# Editing a nanobody against a DUF4176 protein

The target was a DUF4176 domain-containing protein from Allobaculum stercoricanis.

Target sequence: MKDFLPLGTIVTLKGGSKRVMIVGRLQQETNNQMIYDYSAVCWPEGMIDSKQVYLFNHEDLAMIWFIGYQDQEEFEVRASLERECSKLNRQSTSL

Starting nanobody (both chains numbered sequentially): QVQLVESGGGLVQAGGSLRLSCAVSGRTVSDYGIGWFRQAPGKEREFVAGINRNDGSTYVADSAKGRFTISRDNAKNSVYLQMDSLKPEDTALYYCAATITAAVGALENENMYDYWGQGTQVTVSS

This is the structural model for those sequences.
């Protein structure tokens, strides 16, 4: 089961040193139907341009600089996302 | 820390072929999406071809479709741009670039690329 990071988490990815802030989870890229664990924007610039959004998976993470805010509402959403992720993995595996 | 070095440019007659190489050092090439861009004198830099880091799917700009092929060789830590049926309009400085995003749709967007090579000149004579 994948353990999603909360929104607002600041990370670096393997191969890079630019920090990005997670703004979405279980995100689909519209044109190719691929689903990514995270969407993020540049830190500290934010979403300057809607086309400057990073998409990546949990396995791409290198370092966590800050963990976003977590409360009961976030835990409930995270549990729902983990269930959705498990359903997608079973569908992918059964094919 | 990661470095990209292009090679294989040169002078070629129209209709000829060249293979450009993008050698990656410092990091593993498969950690990146790799794109080739080109810039002719007086023009804006434009996307030519790219290869996605995760699934290795390839994308070629309309101006180069059917003529250019991009490939990756993990053993040599390199990406190649095979250019066939070259035209004088292909004359440009060619750059390879690397992006850390896994997004397929980002390959054409030069602003998503954090690491760039120095460029290699391709000149196609008539």
């Amino acid at each position: 089961m994948k353990d999603f990071l909360p929104l607002g988490t600041i990370v670096t990815l393997k191969g890079g040193s630019k920090r990005v802030m997670i703004v979405g989870r279980l995100q689909q890229e519209t044109n190719n139907q691929m689903i990514y664990d995270y969407s993020a924007v540049c830190w500290p610039e934010g979403m300057i341009d809607s086309k400057q959004v990073y998409l990546f998976n949990h396995e791409d993470l290198a370092m966590i600089w800050f963990i976003g805010y977590q409360d009961q509402e976030e835990f409930e959403v995270r549990a729902s996302l983990e269930r959705e992720c498990s359903k997608l993995n079973r569908q992918s595996t059964s094919l | 820390q990661v470095q990209l070095v292009e090679s294989g440019g040169g002078l070629v007659q129209a209709g000829g072929s060249l293979r450009l190489s993008c050698a990656v050092s410092g990091r593993t090439v498969s950690d990146y999406g790799i794109g080739w861009f080109r810039q002719a004198p007086g023009k804006e830099r434009e996307f030519v071809a790219g290869i996605n880091r995760n699934d290795g799917s390839t994308y070629v700009a309309d101006s180069a479709k059917g003529r250019f092929t991009i490939s990756r060789d993990n053993a040599k830590n390199s990406v190649y741009l095979q250019m066939d049926s070259l035209k004088p309009e292909d004359t440009a400085l060619y750059y390879c670039a690397a992006t850390i995003t896994a997004a397929v749709g980002a390959l054409e967007n030069e602003n998503m690329y954090d690491y760039w090579g120095q460029g290699t000149q391709v000149t196609v004579s008539s």

All structures and binding effects here were computed rather than measured, so they may be mistaken.

## 1. Met112 to Asn

The Met112 to Asn variant was predicted to engage the target less strongly than the starting template did. In the binder's CDR3 loop, methionine had rested against target Gln52 and Tyr54. The variant had no reliable pose, but a short, polar asparagine probably covered that aromatic ring poorly.

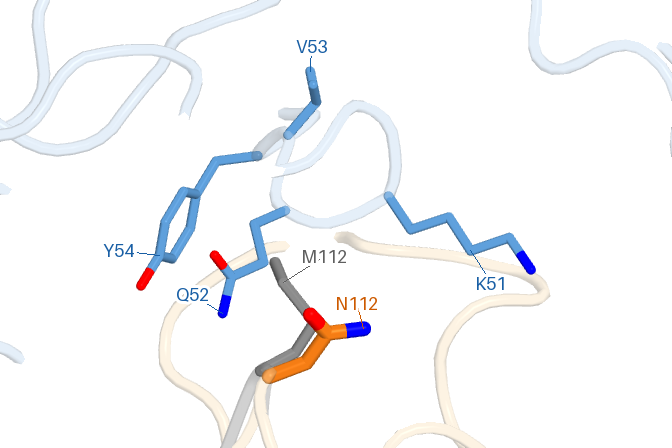
Met112 to Asn, overlaid on the earlier pose near target Gln52 and Tyr54, with the old side chain gray, the new one orange and target residues blue. Each close-up shows one of several predicted models, with close polar atoms joined by dashes; the text counts only contacts that most of the models share.

## 2. Tyr115 to Ser

The predicted effect of Tyr115 to Ser in CDR3 was that binding got neither stronger nor weaker. Serine kept the hydrogen bond to the target's Gly15 backbone but gave up contact with Gly16. Binder Tyr32 lost its own bond to Gly15 while other contacts formed elsewhere. The ring seemed dispensable, though the template stayed unchanged.

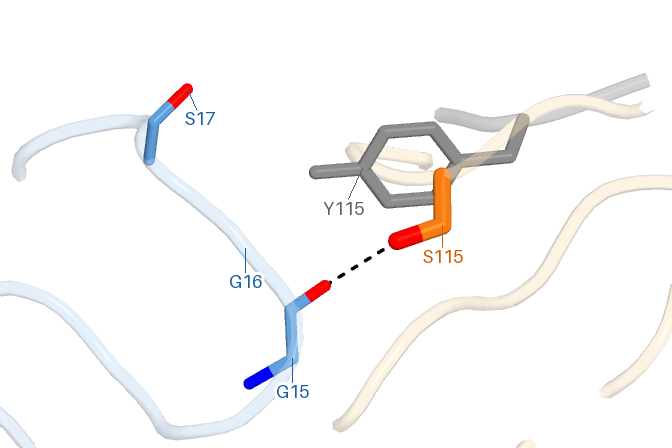
Tyr115 to Ser beside target Gly15 and Gly16.

## 3. Asn54 to Asp

Under Asn54 to Asp, predicted affinity went up. This CDR2 asparagine had made no lasting contact, whereas aspartate lay against target Met34 and Tyr36 and hydrogen-bonded to the latter. A carboxylate is a good acceptor for a tyrosine hydroxyl, which may explain the gain. Binder Asp55 also picked up a hydrogen bond to target Asn32. The variant became the template.

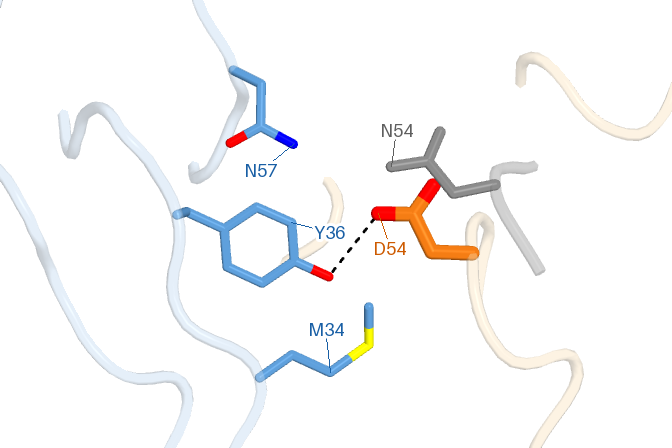
Asn54 to Asp beside target Met34 and Tyr36.

## 4. Asp54 to Lys, Asp114 to Asn

The computed binding call for Asp54 to Lys with Asp114 to Asn was a large loss. No dependable pose emerged. Lysine put a long, positive side chain where an acceptor had met target Tyr36, a plausible culprit. However, CDR3's Asp114, which had grazed target Lys18, lost its charge at the same time.

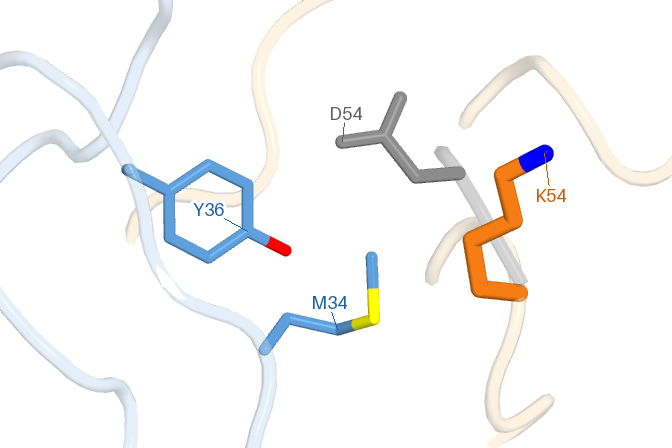
Asp54 to Lys near target Met34 and Tyr36.

## 5. Val104 to Ile, Gly105 to Gln

What Val104 to Ile and Gly105 to Gln produced in CDR3 was tighter predicted binding. Isoleucine kept valine's backbone hydrogen bond to target Glu29 and its contacts with Glu29 and Asn31, and also reached Asn32. Glycine had only brushed target Asn31, while glutamine leaned on Lys51. Either larger side chain could have helped by covering more surface, and both entered the template.

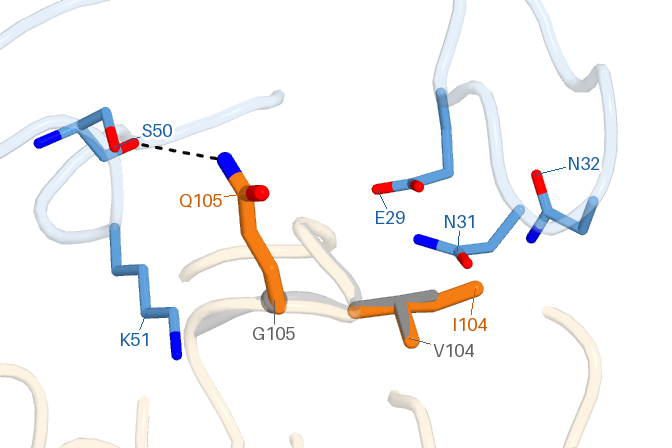
Val104 to Ile and Gly105 to Gln near target Glu29, Asn31, Asn32 and Lys51.

## 6. Ile100 to Gln

The Ile100 to Gln variant was modelled as engaging the target about as strongly as the template did. This CDR3 isoleucine had touched target Leu13, Gly16 and Tyr54. Of those, glutamine kept only Leu13, but it hydrogen-bonded to the backbone of Leu13 and Lys14. Polar bonds perhaps offset the lost packing, and the edit was not kept.

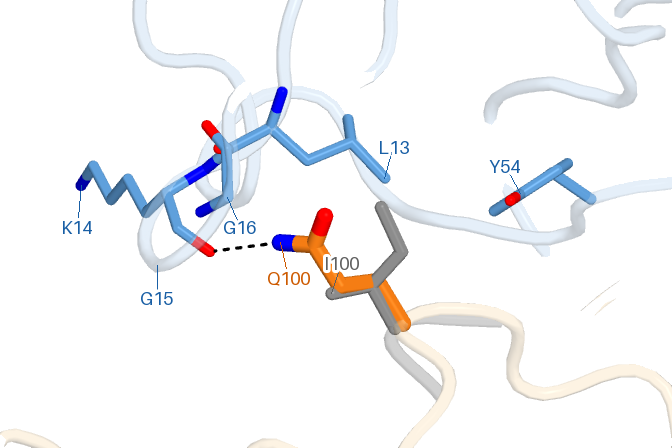
Ile100 to Gln near target Leu13, Lys14 and Tyr54.

## 7. Asn109 to Ser

The predicted effect of Asn109 to Ser in CDR3 was stronger binding. Asparagine had sat against target Gln52, while serine merely skimmed Lys51 and Gln52. Binder Glu108 now met target Lys51, although binder Tyr115 lost touch with Gly16. The smaller residue may have let an acidic neighbor approach the lysine. Ser109 joined the template.

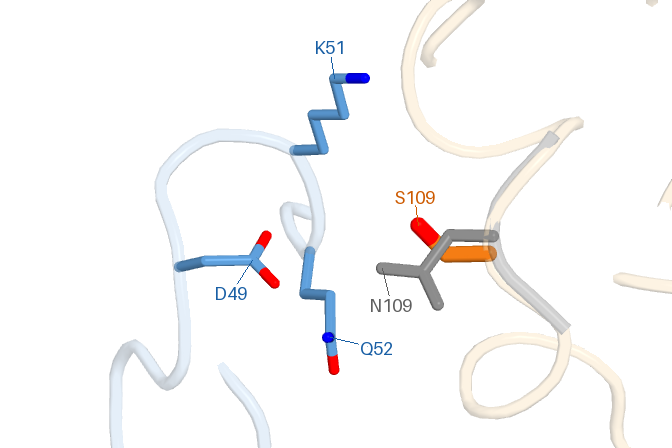
Asn109 to Ser near target Lys51 and Gln52.

## 8. Arg27 to Tyr, Ile100 to Thr

Under Arg27 to Tyr with Ile100 to Thr, predicted affinity fell sharply. CDR1's Arg27 had lain against target Gly15, and threonine offered less nonpolar surface than isoleucine for target Leu13 and Tyr54. Without a trustworthy pose, neither edit could be singled out.

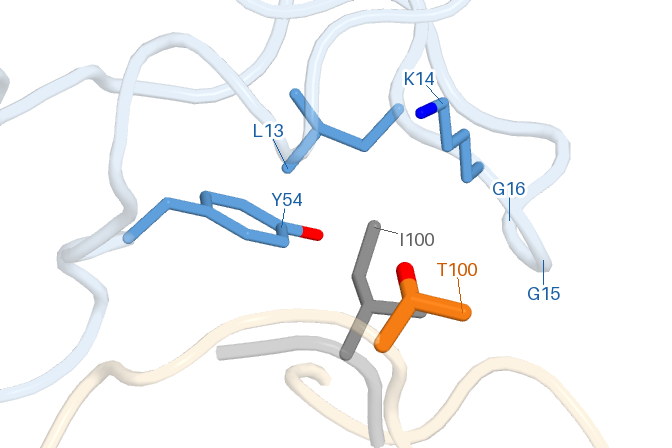
Ile100 to Thr, overlaid on the earlier pose near target Leu13, Gly16 and Tyr54.

## 9. Ile100 to Gln

The computed binding call for Ile100 to Gln, now alongside Ser109, was a large loss. Glutamine again traded contact with target Gly16 and Tyr54 for hydrogen bonds to the Leu13 and Lys14 backbone, and binder Tyr115 even gained contacts. None of this explained the drop. An edit that had looked neutral fared very differently on a template just one residue apart.

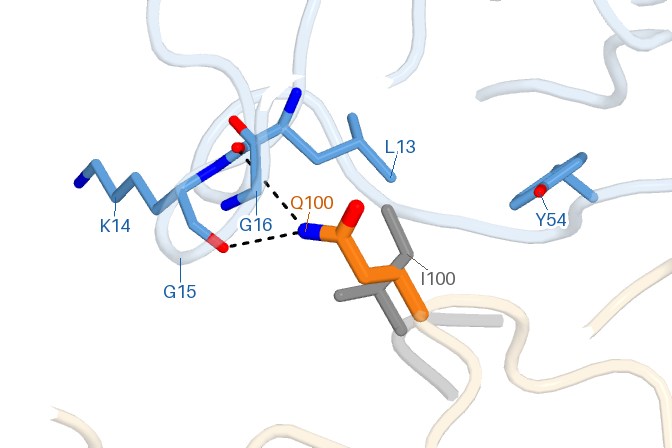
Ile100 to Gln near target Leu13, Lys14 and Gly16.

## 10. Asn52 to Ser, Thr101 to Asn

Together, Asn52 to Ser and Thr101 to Asn produced weaker predicted binding. In CDR2, serine lost a faint contact with target Asn32. In CDR3, Asn101 preserved threonine's hydrogen bonds to the target's Val53 and Leu55 backbone and still touched Tyr54. The cost may have been indirect, since binder Arg27 left target Gly15 and binder Ile100 left Tyr54.

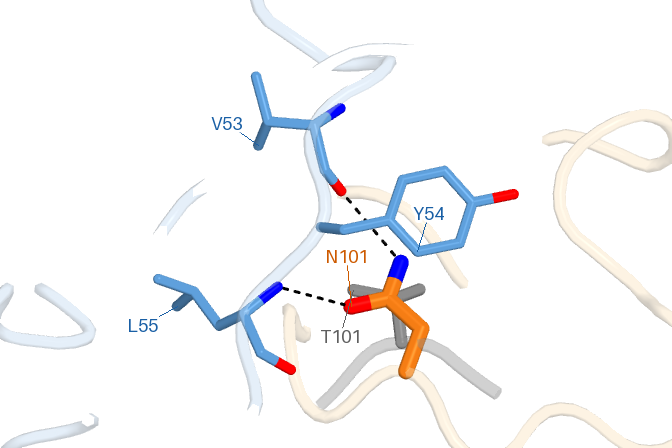
Thr101 to Asn beside target Val53, Tyr54 and Leu55.

## 11. Ile100 to Leu, Tyr115 to His

The variant with Ile100 to Leu and Tyr115 to His was predicted to engage the target more strongly than the template did. Leucine stayed on target Leu13 but exchanged Gly16 and Tyr54 for Lys14 and Gly15. Histidine maintained the hydrogen bond to the Gly15 backbone. Leucine's branching may have fitted this loop better, though neither edit was tested alone. Both were carried forward.

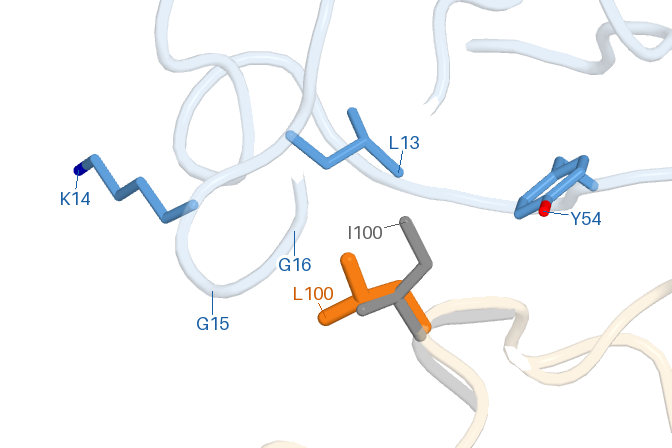
Ile100 to Leu beside target Leu13, Lys14 and Gly15.

## 12. Ile104 to Gln, Met112 to Phe

The expected effect of Ile104 to Gln with Met112 to Phe was much weaker binding. Gln104 kept the backbone bond to target Glu29, but its packing shrank to Asn31 alone. Phenylalanine retained methionine's contacts with target Gln52, Val53 and Tyr54 and added a backbone hydrogen bond to Tyr54. Binder Gln105 and Glu108 both came away from target Lys51, suggesting that the rigid ring, the polar glutamine or both had shifted CDR3.

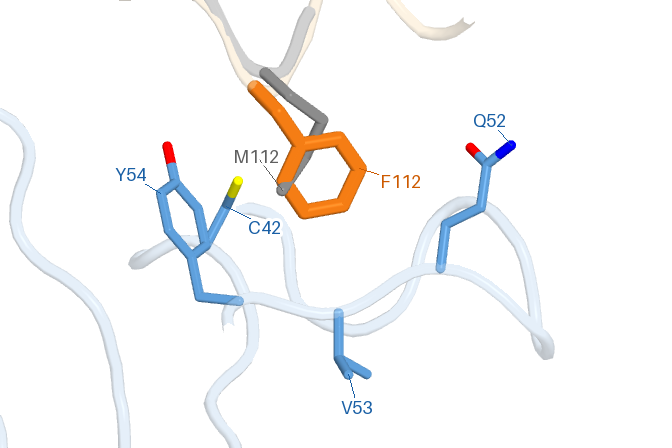
Met112 to Phe beside target Gln52, Val53 and Tyr54.

## 13. Arg27 to Lys, Asp114 to Arg

Under Arg27 to Lys with Asp114 to Arg, computed affinity dropped steeply, and the pose was uncertain. Lysine conserved the charge at position 27 but lacked the flat tip that arginine could lay on target Gly15. Arg114 reversed a charge near target Lys18 and may have been repelled. Either edit could have been responsible.

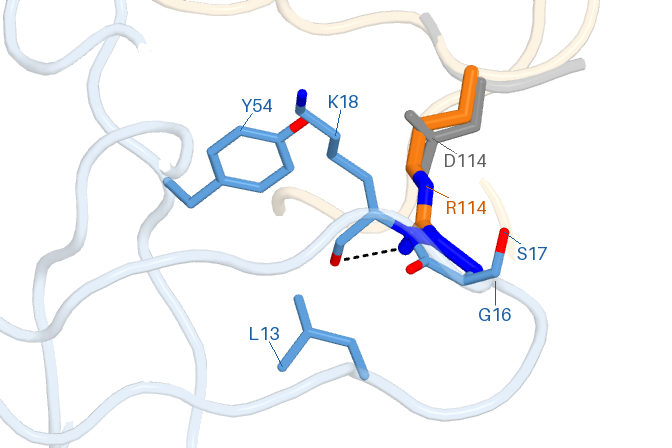
Asp114 to Arg near target Gly16, Lys18 and Tyr54.

## 14. Arg27 to Leu, Ser109 to Asn

The predicted binding call for Arg27 to Leu with Ser109 to Asn was a large loss. Leucine did not hold on to target Gly15, and binder Tyr32 lost both its hydrogen bond and its packing there, so CDR1's grip apparently loosened. Asn109 returned to target Gln52, undoing an earlier favorable edit, and probably shared the blame.

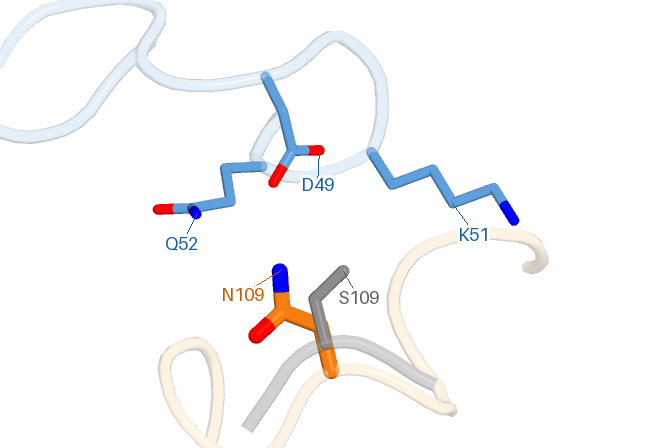
Ser109 to Asn near target Lys51 and Gln52.

## 15. Asp54 to Ile, Ala103 to Ser

What Asp54 to Ile and Ala103 to Ser produced was weaker modelled binding. Isoleucine touched target Tyr36 but could not replace aspartate's hydrogen bond, and it lost Met34. In CDR3, alanine had nestled against target Val53 and Leu55, while the more polar serine kept only Leu55. Each edit plausibly mismatched its surroundings.

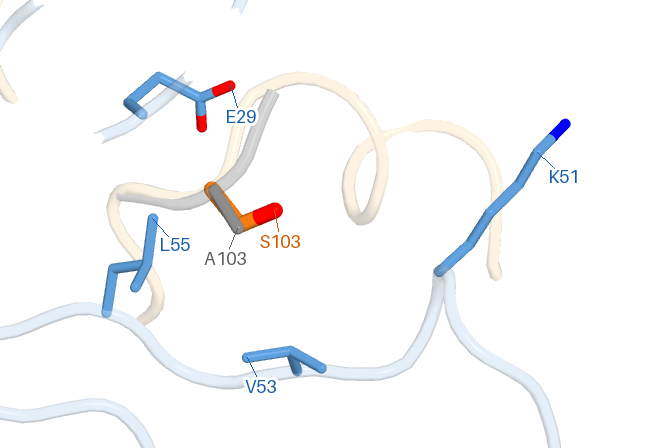
Ala103 to Ser near target Val53 and Leu55.

## 16. Asp55 to Glu, Leu100 to Tyr

The variant with Asp55 to Glu and Leu100 to Tyr was predicted to engage the target far less strongly than the template did. Glutamate kept the hydrogen bond to target Asn32 and also reached Met34. Tyrosine stayed on target Leu13 and bonded to the Gly15 and Gly16 backbone, but binder Tyr32 lost its hold on Gly15. The bulky new ring may have crowded it out, though the glutamate could not be cleared.

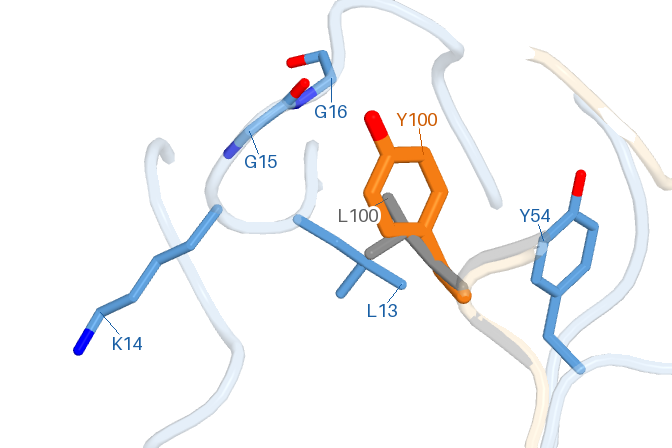
Leu100 to Tyr beside target Leu13, Gly15 and Gly16.

## 17. Leu100 to Asn, Asp114 to Asn

The predicted effect of Leu100 to Asn with Asp114 to Asn was weaker binding. Asn100 touched only target Leu13, giving up Lys14 and Gly15. Asn114 gained a hydrogen bond to target Tyr54 but removed a negative charge near Lys18. The new bond apparently did not repay the lost packing or charge.

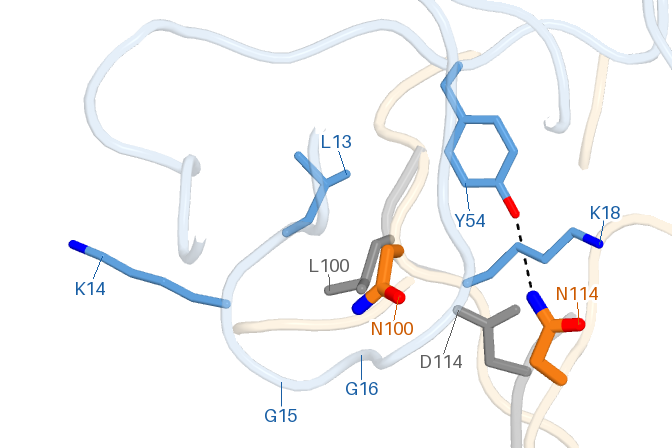
Leu100 to Asn and Asp114 to Asn near target Leu13, Lys18 and Tyr54.

## What this target wants from a binder

The best design was variant 11, carrying Asp54, Leu100, Ile104, Gln105, Ser109 and His115. It was predicted to bind far better than the starting nanobody, with a confidently modelled interface.

Final sequence: QVQLVESGGGLVQAGGSLRLSCAVSGRTVSDYGIGWFRQAPGKEREFVAGINRDDGSTYVADSAKGRFTISRDNAKNSVYLQMDSLKPEDTALYYCAATLTAAIQALESENMYDHWGQGTQVTVSS

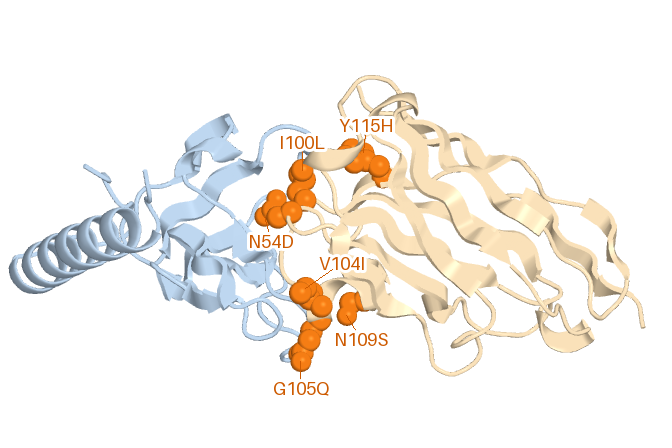
The final complex, with the target pale blue, the binder pale orange and side chains that differ from the start as orange spheres.

The predictions favored a CDR3 lying along the target's Val53 to Leu55 strand, with binder Thr101 and Ala102 hydrogen-bonding to its backbone, a small Ala103 beside them and a flexible, nonpolar Met112 on Tyr54. They also favored aliphatic side chains at binder positions 100 and 104, and Gln105, Glu108 and a small Ser109 around target Lys51, where Glu108 formed a salt bridge.

In CDR2, the favored residues were charged: Arg53 paired with target Asp60, Asp54 bonded to Tyr36 and Asp55 to Asn32. Target Gly15 was held by binder Arg27, Tyr32 and position 115, where several hydrogen-bonding side chains served.

The predictions argued against shrinking Met112 to asparagine and against polar or bulky residues at position 100, although glutamine was tolerated there once. Every variant that replaced Arg27, Asp54 or Asp114 was also predicted to bind worse, but each carried a second edit, so those warnings were less certain.